An aspartate sits between a glycine and a methionine on a loop of the target, an RNA-polymerase-subunit kinase from rice (Oryza), or possibly one domain of it. Nearby helices carry more acidic side chains, along with leucine and valine. The binder is a 118-residue nanobody with three binding loops, CDR1 to CDR3. Every structure and binding effect described here comes from computation, not measurement.

The target: MKPAGKPYDLCRPGTLPYTSPEQLAGNRCYGPAVDMWALGCIMGELLTGAPLFGGDMTEKELLADLTANLCDQLKELLYDVLPELSPAAREVLSGLLAFDPEKRMTAVEALEHRWFADEPKKAEFPGFA

The starting nanobody: QVKLEESGGGLVQAGGSLRLSCAASGRTSLIRSMGWFRQTPGKERELVAAINWTFGTTHYADSVKGRFTISRDNAKSTVYLQMNSLKPEDTAVYYCAARLRFTPDSYWGPGTQVTVSS

Structure prediction before any mutation:
Amino acid sequence: MKPAGKPYDLCRPGTLPYTSPEQLAGNRCYGPAVDMWALGCIMGELLTGAPLFGGDMTEKELLADLTANLCDQLKELLYDVLPELSPAAREVLSGLLAFDPEKRMTAVEALEHRWFADEPKKAEFPGFA
Amino acid sequence: QVKLEESGGGLVQAGGSLRLSCAASGRTSLIRSMGWFRQTPGKERELVAAINWTFGTTHYADSVKGRFTISRDNAKSTVYLQMNSLKPEDTAVYYCAARLRFTPDSYWGPGTQVTVSS
């Protein structure tokens, strides 16, 4: 859909909002860790209503932002923006969005996590039964 | 969320200069970008200039390139628009705008009138 407010998009929209830090750095690791990062980005977007990263920046700027600021941005996201998020959901989101792919939550760890392995509790998604 | 307040508007003769300021308060740690839009009666609001909050990268409408300069002071959560070589067609209400991380919302100030007389 084309927005009616064209001037708002003078910069290209964030072109790679789901691209992992290691991909932005030029590391060509084709592993499941890049998919787990993308999953974290999707989860965050569903919770906030907006892409978590990118927008009005280049690939180099995005990498620099994540390298310097991801830890603080996640603290703001998890405790300031989404203060009602359960501890289990916070563990999953922060684990999926780990900067280092070697420390990032794996698919096995996610499937065994209490948040995914248990039926969702109503408090994590108010208004849904 | 943030609250934005513009200042520095007014009446100026063609060829003159004005400097607009916009101070942000509230969740200013979440600011991703700020900018200035302007609107004349009967027309859509148009982007004038924008600045990325972290990196300071700027963007300008073609109609103001070379005449207007956007800058920021991160410590004061304030953005500035230096408007030089003003023309009557620059007459408009100028609105400060902000985009924050982690929300689809845009935040707007109440606007400040800039009038450029011949």

Numbering is sequential along each chain, with no antibody scheme. Each variant is built on the best design so far, the baseline.

We begin with L to Y at position 30, F to M at 55 and S to R at 106. The binder's L30, in CDR1, rests against the target's E76. Its F55, in CDR2, covers the target's E61, A64 and D65, while S106 has no stable partner. This variant is predicted to bind less tightly than the baseline. Y30 adds a hydrogen bond to the target's D80, but M55 only grazes that helical patch, and the thinner contact may be the cost.

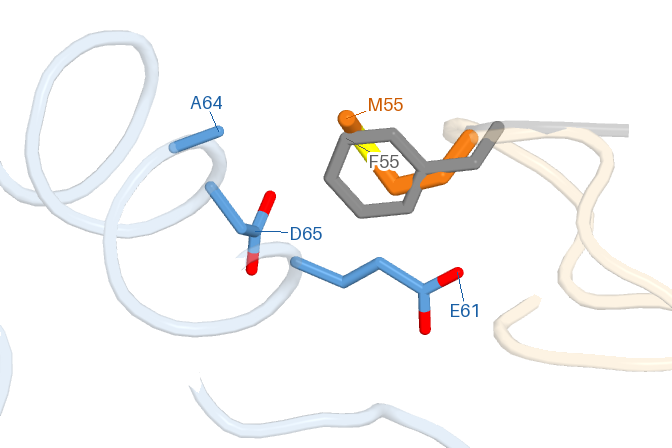
F to M at position 55 beside the target's E61, A64 and D65, with the old side chain gray, the new one orange and target residues blue. Dashes in these pictures mark polar contacts in a single prediction; only those that persist from model to model count as bonds in the text.

Next come F to V at position 102, T to F at 103 and P to V at 104, all in CDR3. F102 nestles among the target's L52, Q73, L77 and V81, T103 brushes its T48 and A50, and P104 lies against its G49 and A50. The modelled variant associates far less readily, with no reliable pose. Valine may be too short for the largely hydrophobic pocket around F102, and losing proline may loosen the loop.

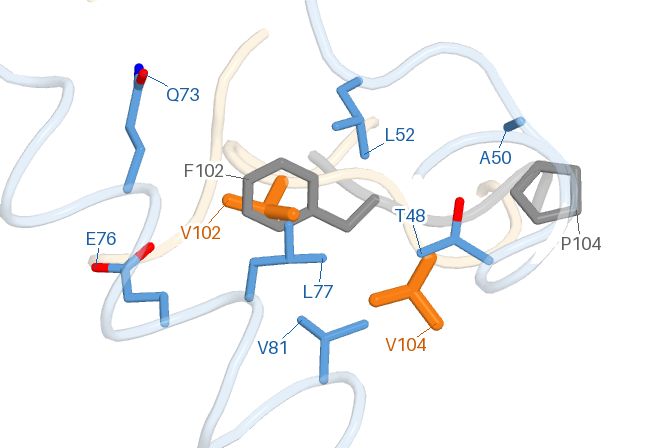
F to V at position 102 and P to V at 104, near the target's A50, L52, L77 and V81.

F to H at position 55 is paired with F to V at 102, replacing the phenyl rings on the helical patch and in the pocket. Drop this one: predicted binding is much worse. No trustworthy pose emerges, plausibly because two nonpolar contacts are weakened together.

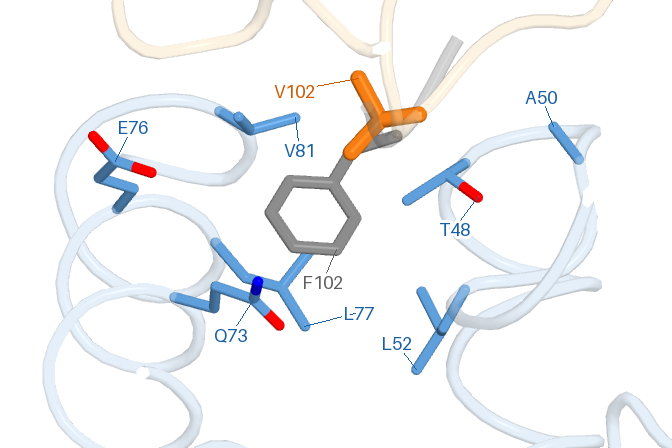
F to V at position 102, overlaid on the baseline's pose, with the target's L52, Q73, L77 and V81.

Now take S to E at position 29 and T to N at 57. The binder's S29 and T57 hydrogen-bond to the target's E76 and E61, respectively. Swapped into the baseline, the pair impairs predicted binding. N57 keeps its hydrogen bond, but E29 puts a negative charge near the target's D80, so repulsion is the likelier cause.

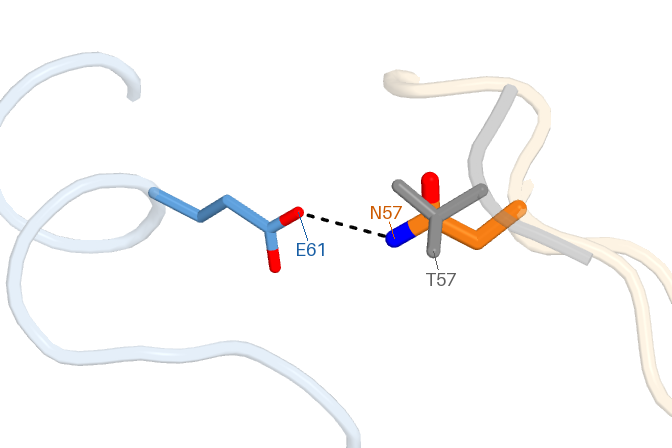
T to N at position 57, next to the target's E61.

Back in CDR3, the substitutions are R to F at position 99, F to G at 102 and T to N at 103. R99 leans on the target's Y8, F102 occupies the pocket and T103 skims its edge. The resulting binder is expected to grip far less firmly, and cannot be placed with confidence. Glycine has no side chain to fill the pocket, which could be explanation enough.

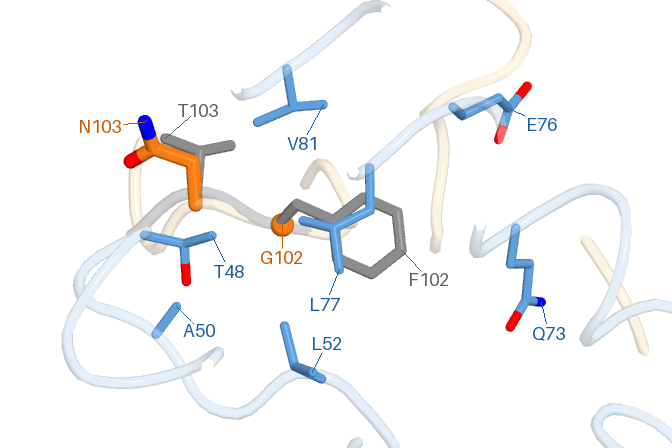
F to G at position 102 and T to N at 103, overlaid on the baseline's pose, near the target's T48, A50, L52 and L77.

Another variant combines F to W at position 55, T to A at 57 and S to Q at 106. The old F55 and T57 both touch the target's E61, and S106 is free. Predicted affinity sinks far below the baseline, and the pose is uncertain. Alanine cannot make threonine's hydrogen bond, and tryptophan may be too bulky for the patch.

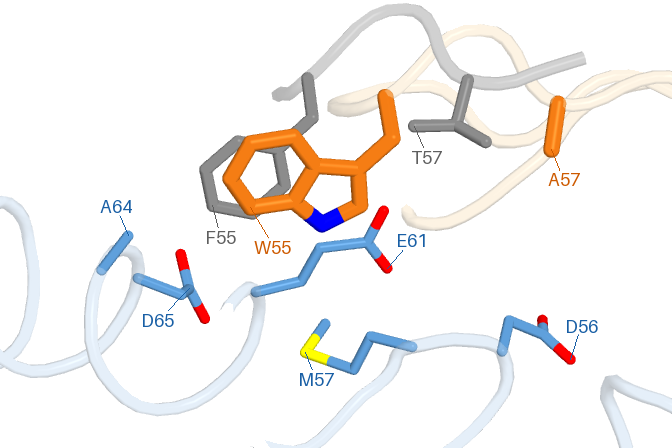
F to W at position 55 and T to A at 57, by the target's E61, A64 and D65.

R to E at position 32 and S to L at 33 arrive with F to L at 102. Besides F102's pocket contacts, R32 lightly touches the target's P51, G54 and G55, and S33 its loop aspartate, D56. This variant is predicted to bind much less tightly, with no dependable pose. A new acid near D56 could be repelled, and leucine may not substitute for a flat ring.

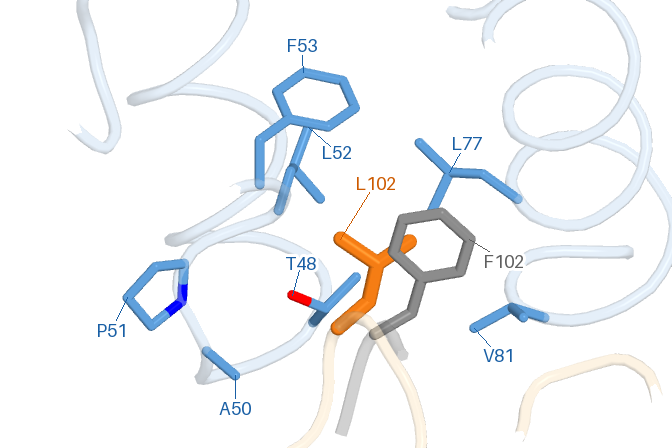
F to L at position 102, overlaid on the baseline's pose, among the target's L52, F53, L77 and V81.

Consider L to M at position 30 with T to N at 103. L30 lies against the target's E76, and T103 skims its T48 and A50. In the model, this variant associates more readily, so it becomes the baseline. M30 still rests on E76 and N103 only brushes the target's A50, so the contacts leave the gain unexplained.

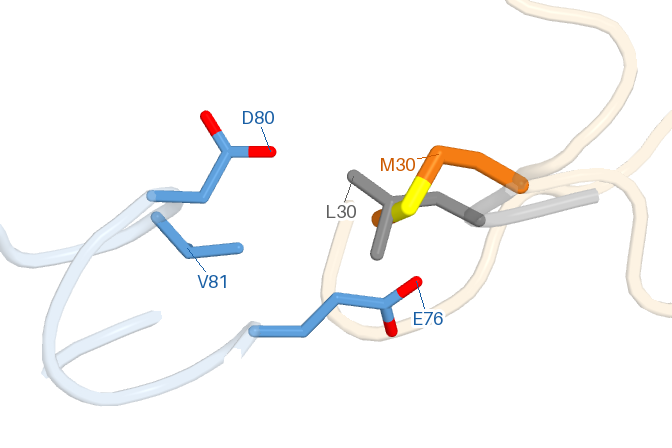
L to M at position 30, with the target's E76, D80 and V81.

The next substitutions are A to R at position 97, N to S at 103 and P to D at 104. A97 and N103 make glancing contact with the target's L10 and A50, while P104 sits on its G49. Set this one aside, as computed binding is far worse. R97 finds no steady partner, S103 and D104 hardly touch, and three contacts elsewhere vanish: R27's salt bridge to the target's D80, and those of S33 and N52 with its D56. Proline may have been holding CDR3 in shape.

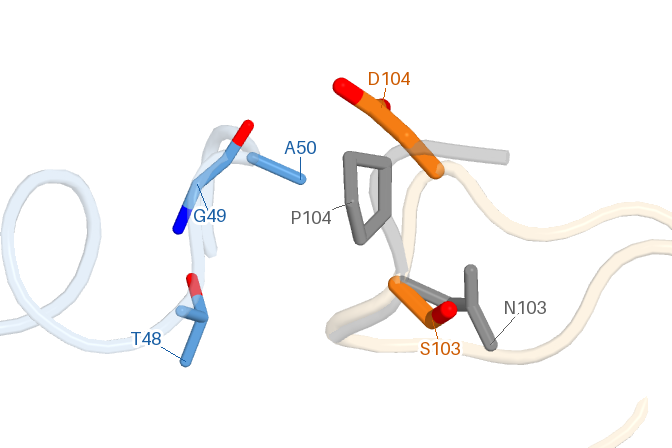
P to D at position 104 and N to S at 103, beside the target's T48, G49 and A50.

F to G at position 55 comes with D to Y at 105. F55 now spans the target's M57, E61, A64 and D65, whereas D105 has no lasting contact. Together they severely impair predicted binding and leave no credible pose. Stripping the side chain from the helical patch is the more obvious suspect.

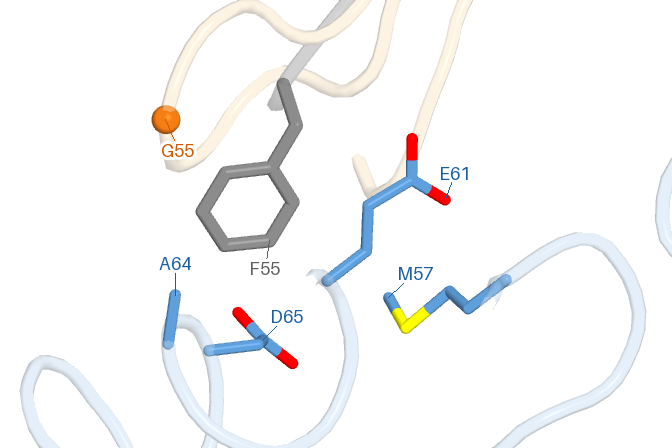
F to G at position 55, facing the target's M57, E61, A64 and D65.

Three leucines follow: N to L at position 52, F to L at 55 and A to L at 97. N52 hydrogen-bonds to the backbone of the target's D56, F55 covers the patch and A97 grazes the target's L10. This yields a binder modelled to grip more firmly, and all three carry forward. The pose shifts, with the binder's L52 against the target's D56, M57 and E61, L55 still on the patch, and L97 just reaching Y8. The binder's R32 meets M57 and its H59 hydrogen-bonds to E61, though R27's salt bridge is lost. Broader nonpolar contact around CDR2 probably helps.

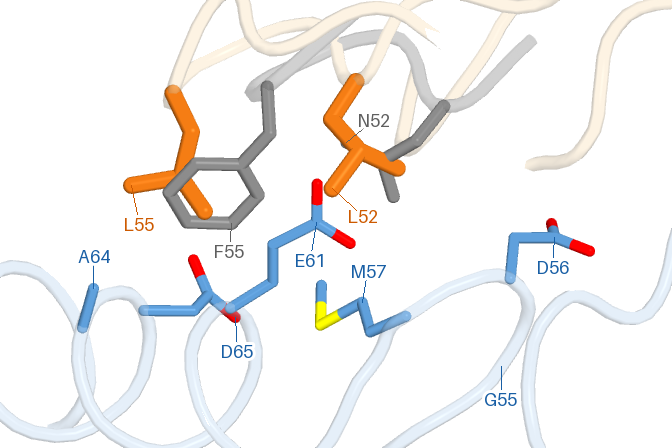
F to L at position 55 and N to L at 52, with the target's D56, M57, E61, A64 and D65.

Then come L to D at position 52 and L to P at 97, replacing one leucine that touches the target's D56, M57 and E61 and another that skims its Y8. Expected affinity falls well below the baseline, with no convincing pose. Aspartate would face two target acids, and proline could distort the strand leading into CDR3.

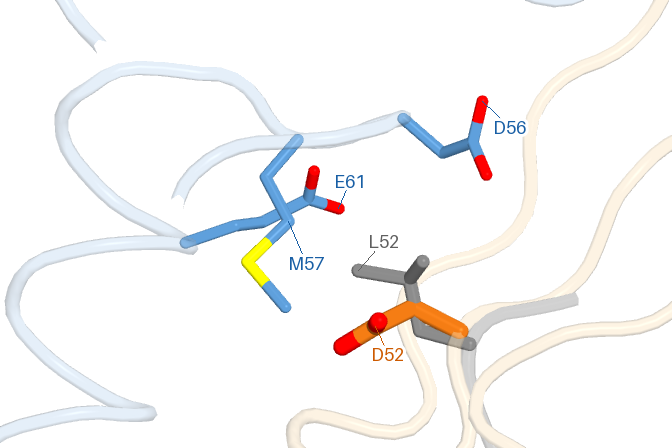
L to D at position 52, overlaid on the baseline's pose, by the target's D56, M57 and E61.

S to L at position 33 joins A to L at 50 and R to P at 99. In the baseline, S33 hydrogen-bonds to the target's D56, R99 forms a salt bridge with it while touching Y8, and the binder's A50 has no regular partner. The variant is predicted to bind less tightly. The pose moves, both leucines press on D56, and P99 loses touch. Although the binder's T54 and W108 gain contacts, D56 seems to miss its polar partners.

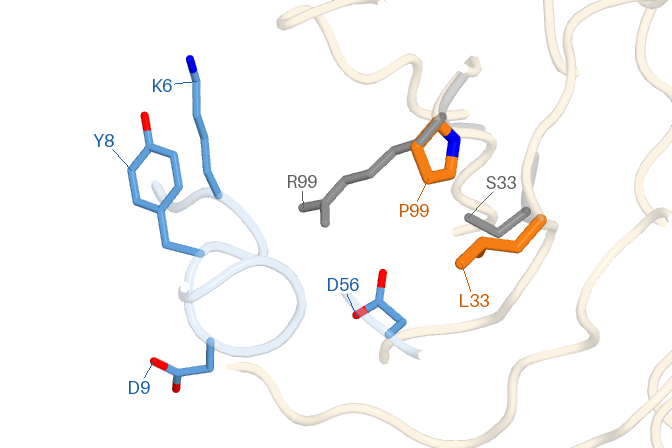
R to P at position 99 and S to L at 33, with the target's Y8 and D56.

A to P at position 50 is combined with F to Y at 102. The alanine has no steady contact, and the phenylalanine fills its pocket, also touching the target's E76. The computed variant associates far less readily. Y102 stays in the pocket and hydrogen-bonds to the backbone of the target's Q73, but the binder's L52, H59 and P104 each lose a contact. The hydroxyl may nudge CDR3, or proline may distort the base of CDR2.

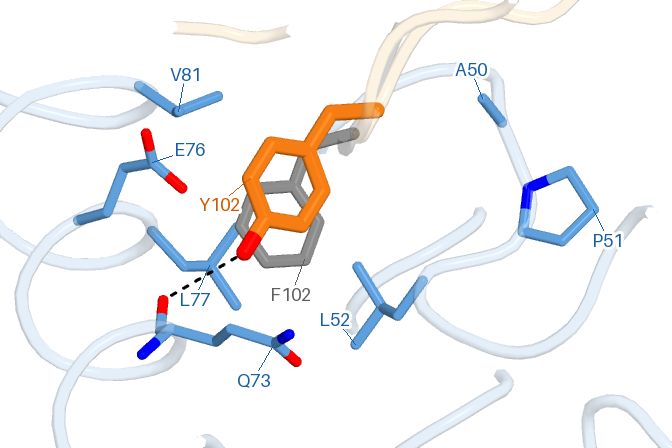
F to Y at position 102, among the target's L52, Q73, E76, L77 and V81.

Now try M to R at position 30, A to F at 50 and S to D at 106. M30 rests on the target's E76, while the other two lack stable partners. This is a keeper, with better predicted binding. R30 retains that contact and adds a salt bridge to E76, F50 settles against the target's D56, and D106 remains free. Charge pairing and added contact area could both contribute.

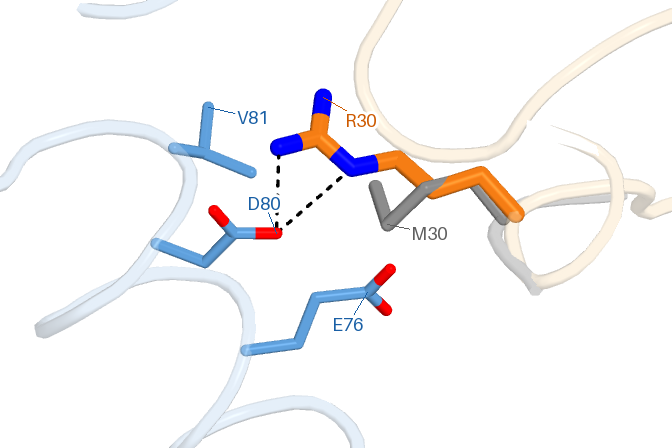
M to R at position 30, near the target's E76, D80 and V81.

That variant is the best overall, predicted to bind far better than the start and with a confidently modelled interface: QVKLEESGGGLVQAGGSLRLSCAASGRTSRIRSMGWFRQTPGKERELVAFILWTLGTTHYADSVKGRFTISRDNAKSTVYLQMNSLKPEDTAVYYCLARLRFNPDDYWGPGTQVTVSS

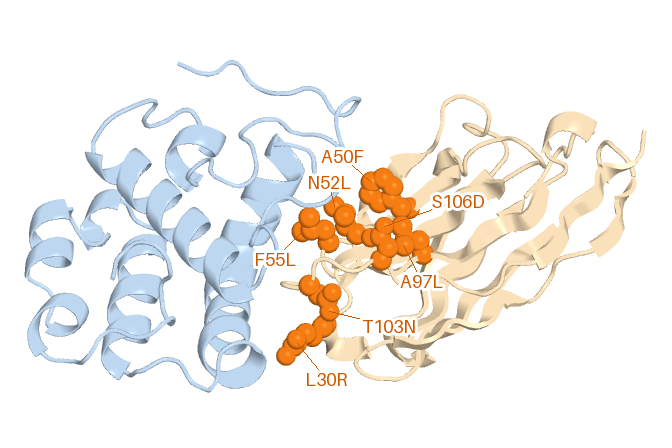
The final complex, with the target pale blue, the binder pale orange and side chains that differ from the start as orange spheres.

So what does this target want? Substitutions always came in groups, so single credits are inferences, but the predictions favor nonpolar contacts surrounded by partners for its acids. Keep phenylalanine at binder position 102, in the pocket of the target's L52, Q73, L77 and V81, with proline at 104. Every variant replacing either fared much worse. Leucines at 52 and 55 suit the target's stretch from D56 to D65.

The target's D56 takes salt bridges from the binder's R32 and R99, a hydrogen bond from S33 and cover from F50. Its E76 pairs with R30 and R101, and its E61 hydrogen-bonds with T57 and H59. The predictions argue against removing those polar partners, putting acids at binder positions 29, 32 or 52, using glycine or tryptophan at 55, or introducing proline at 50, 97 or 99.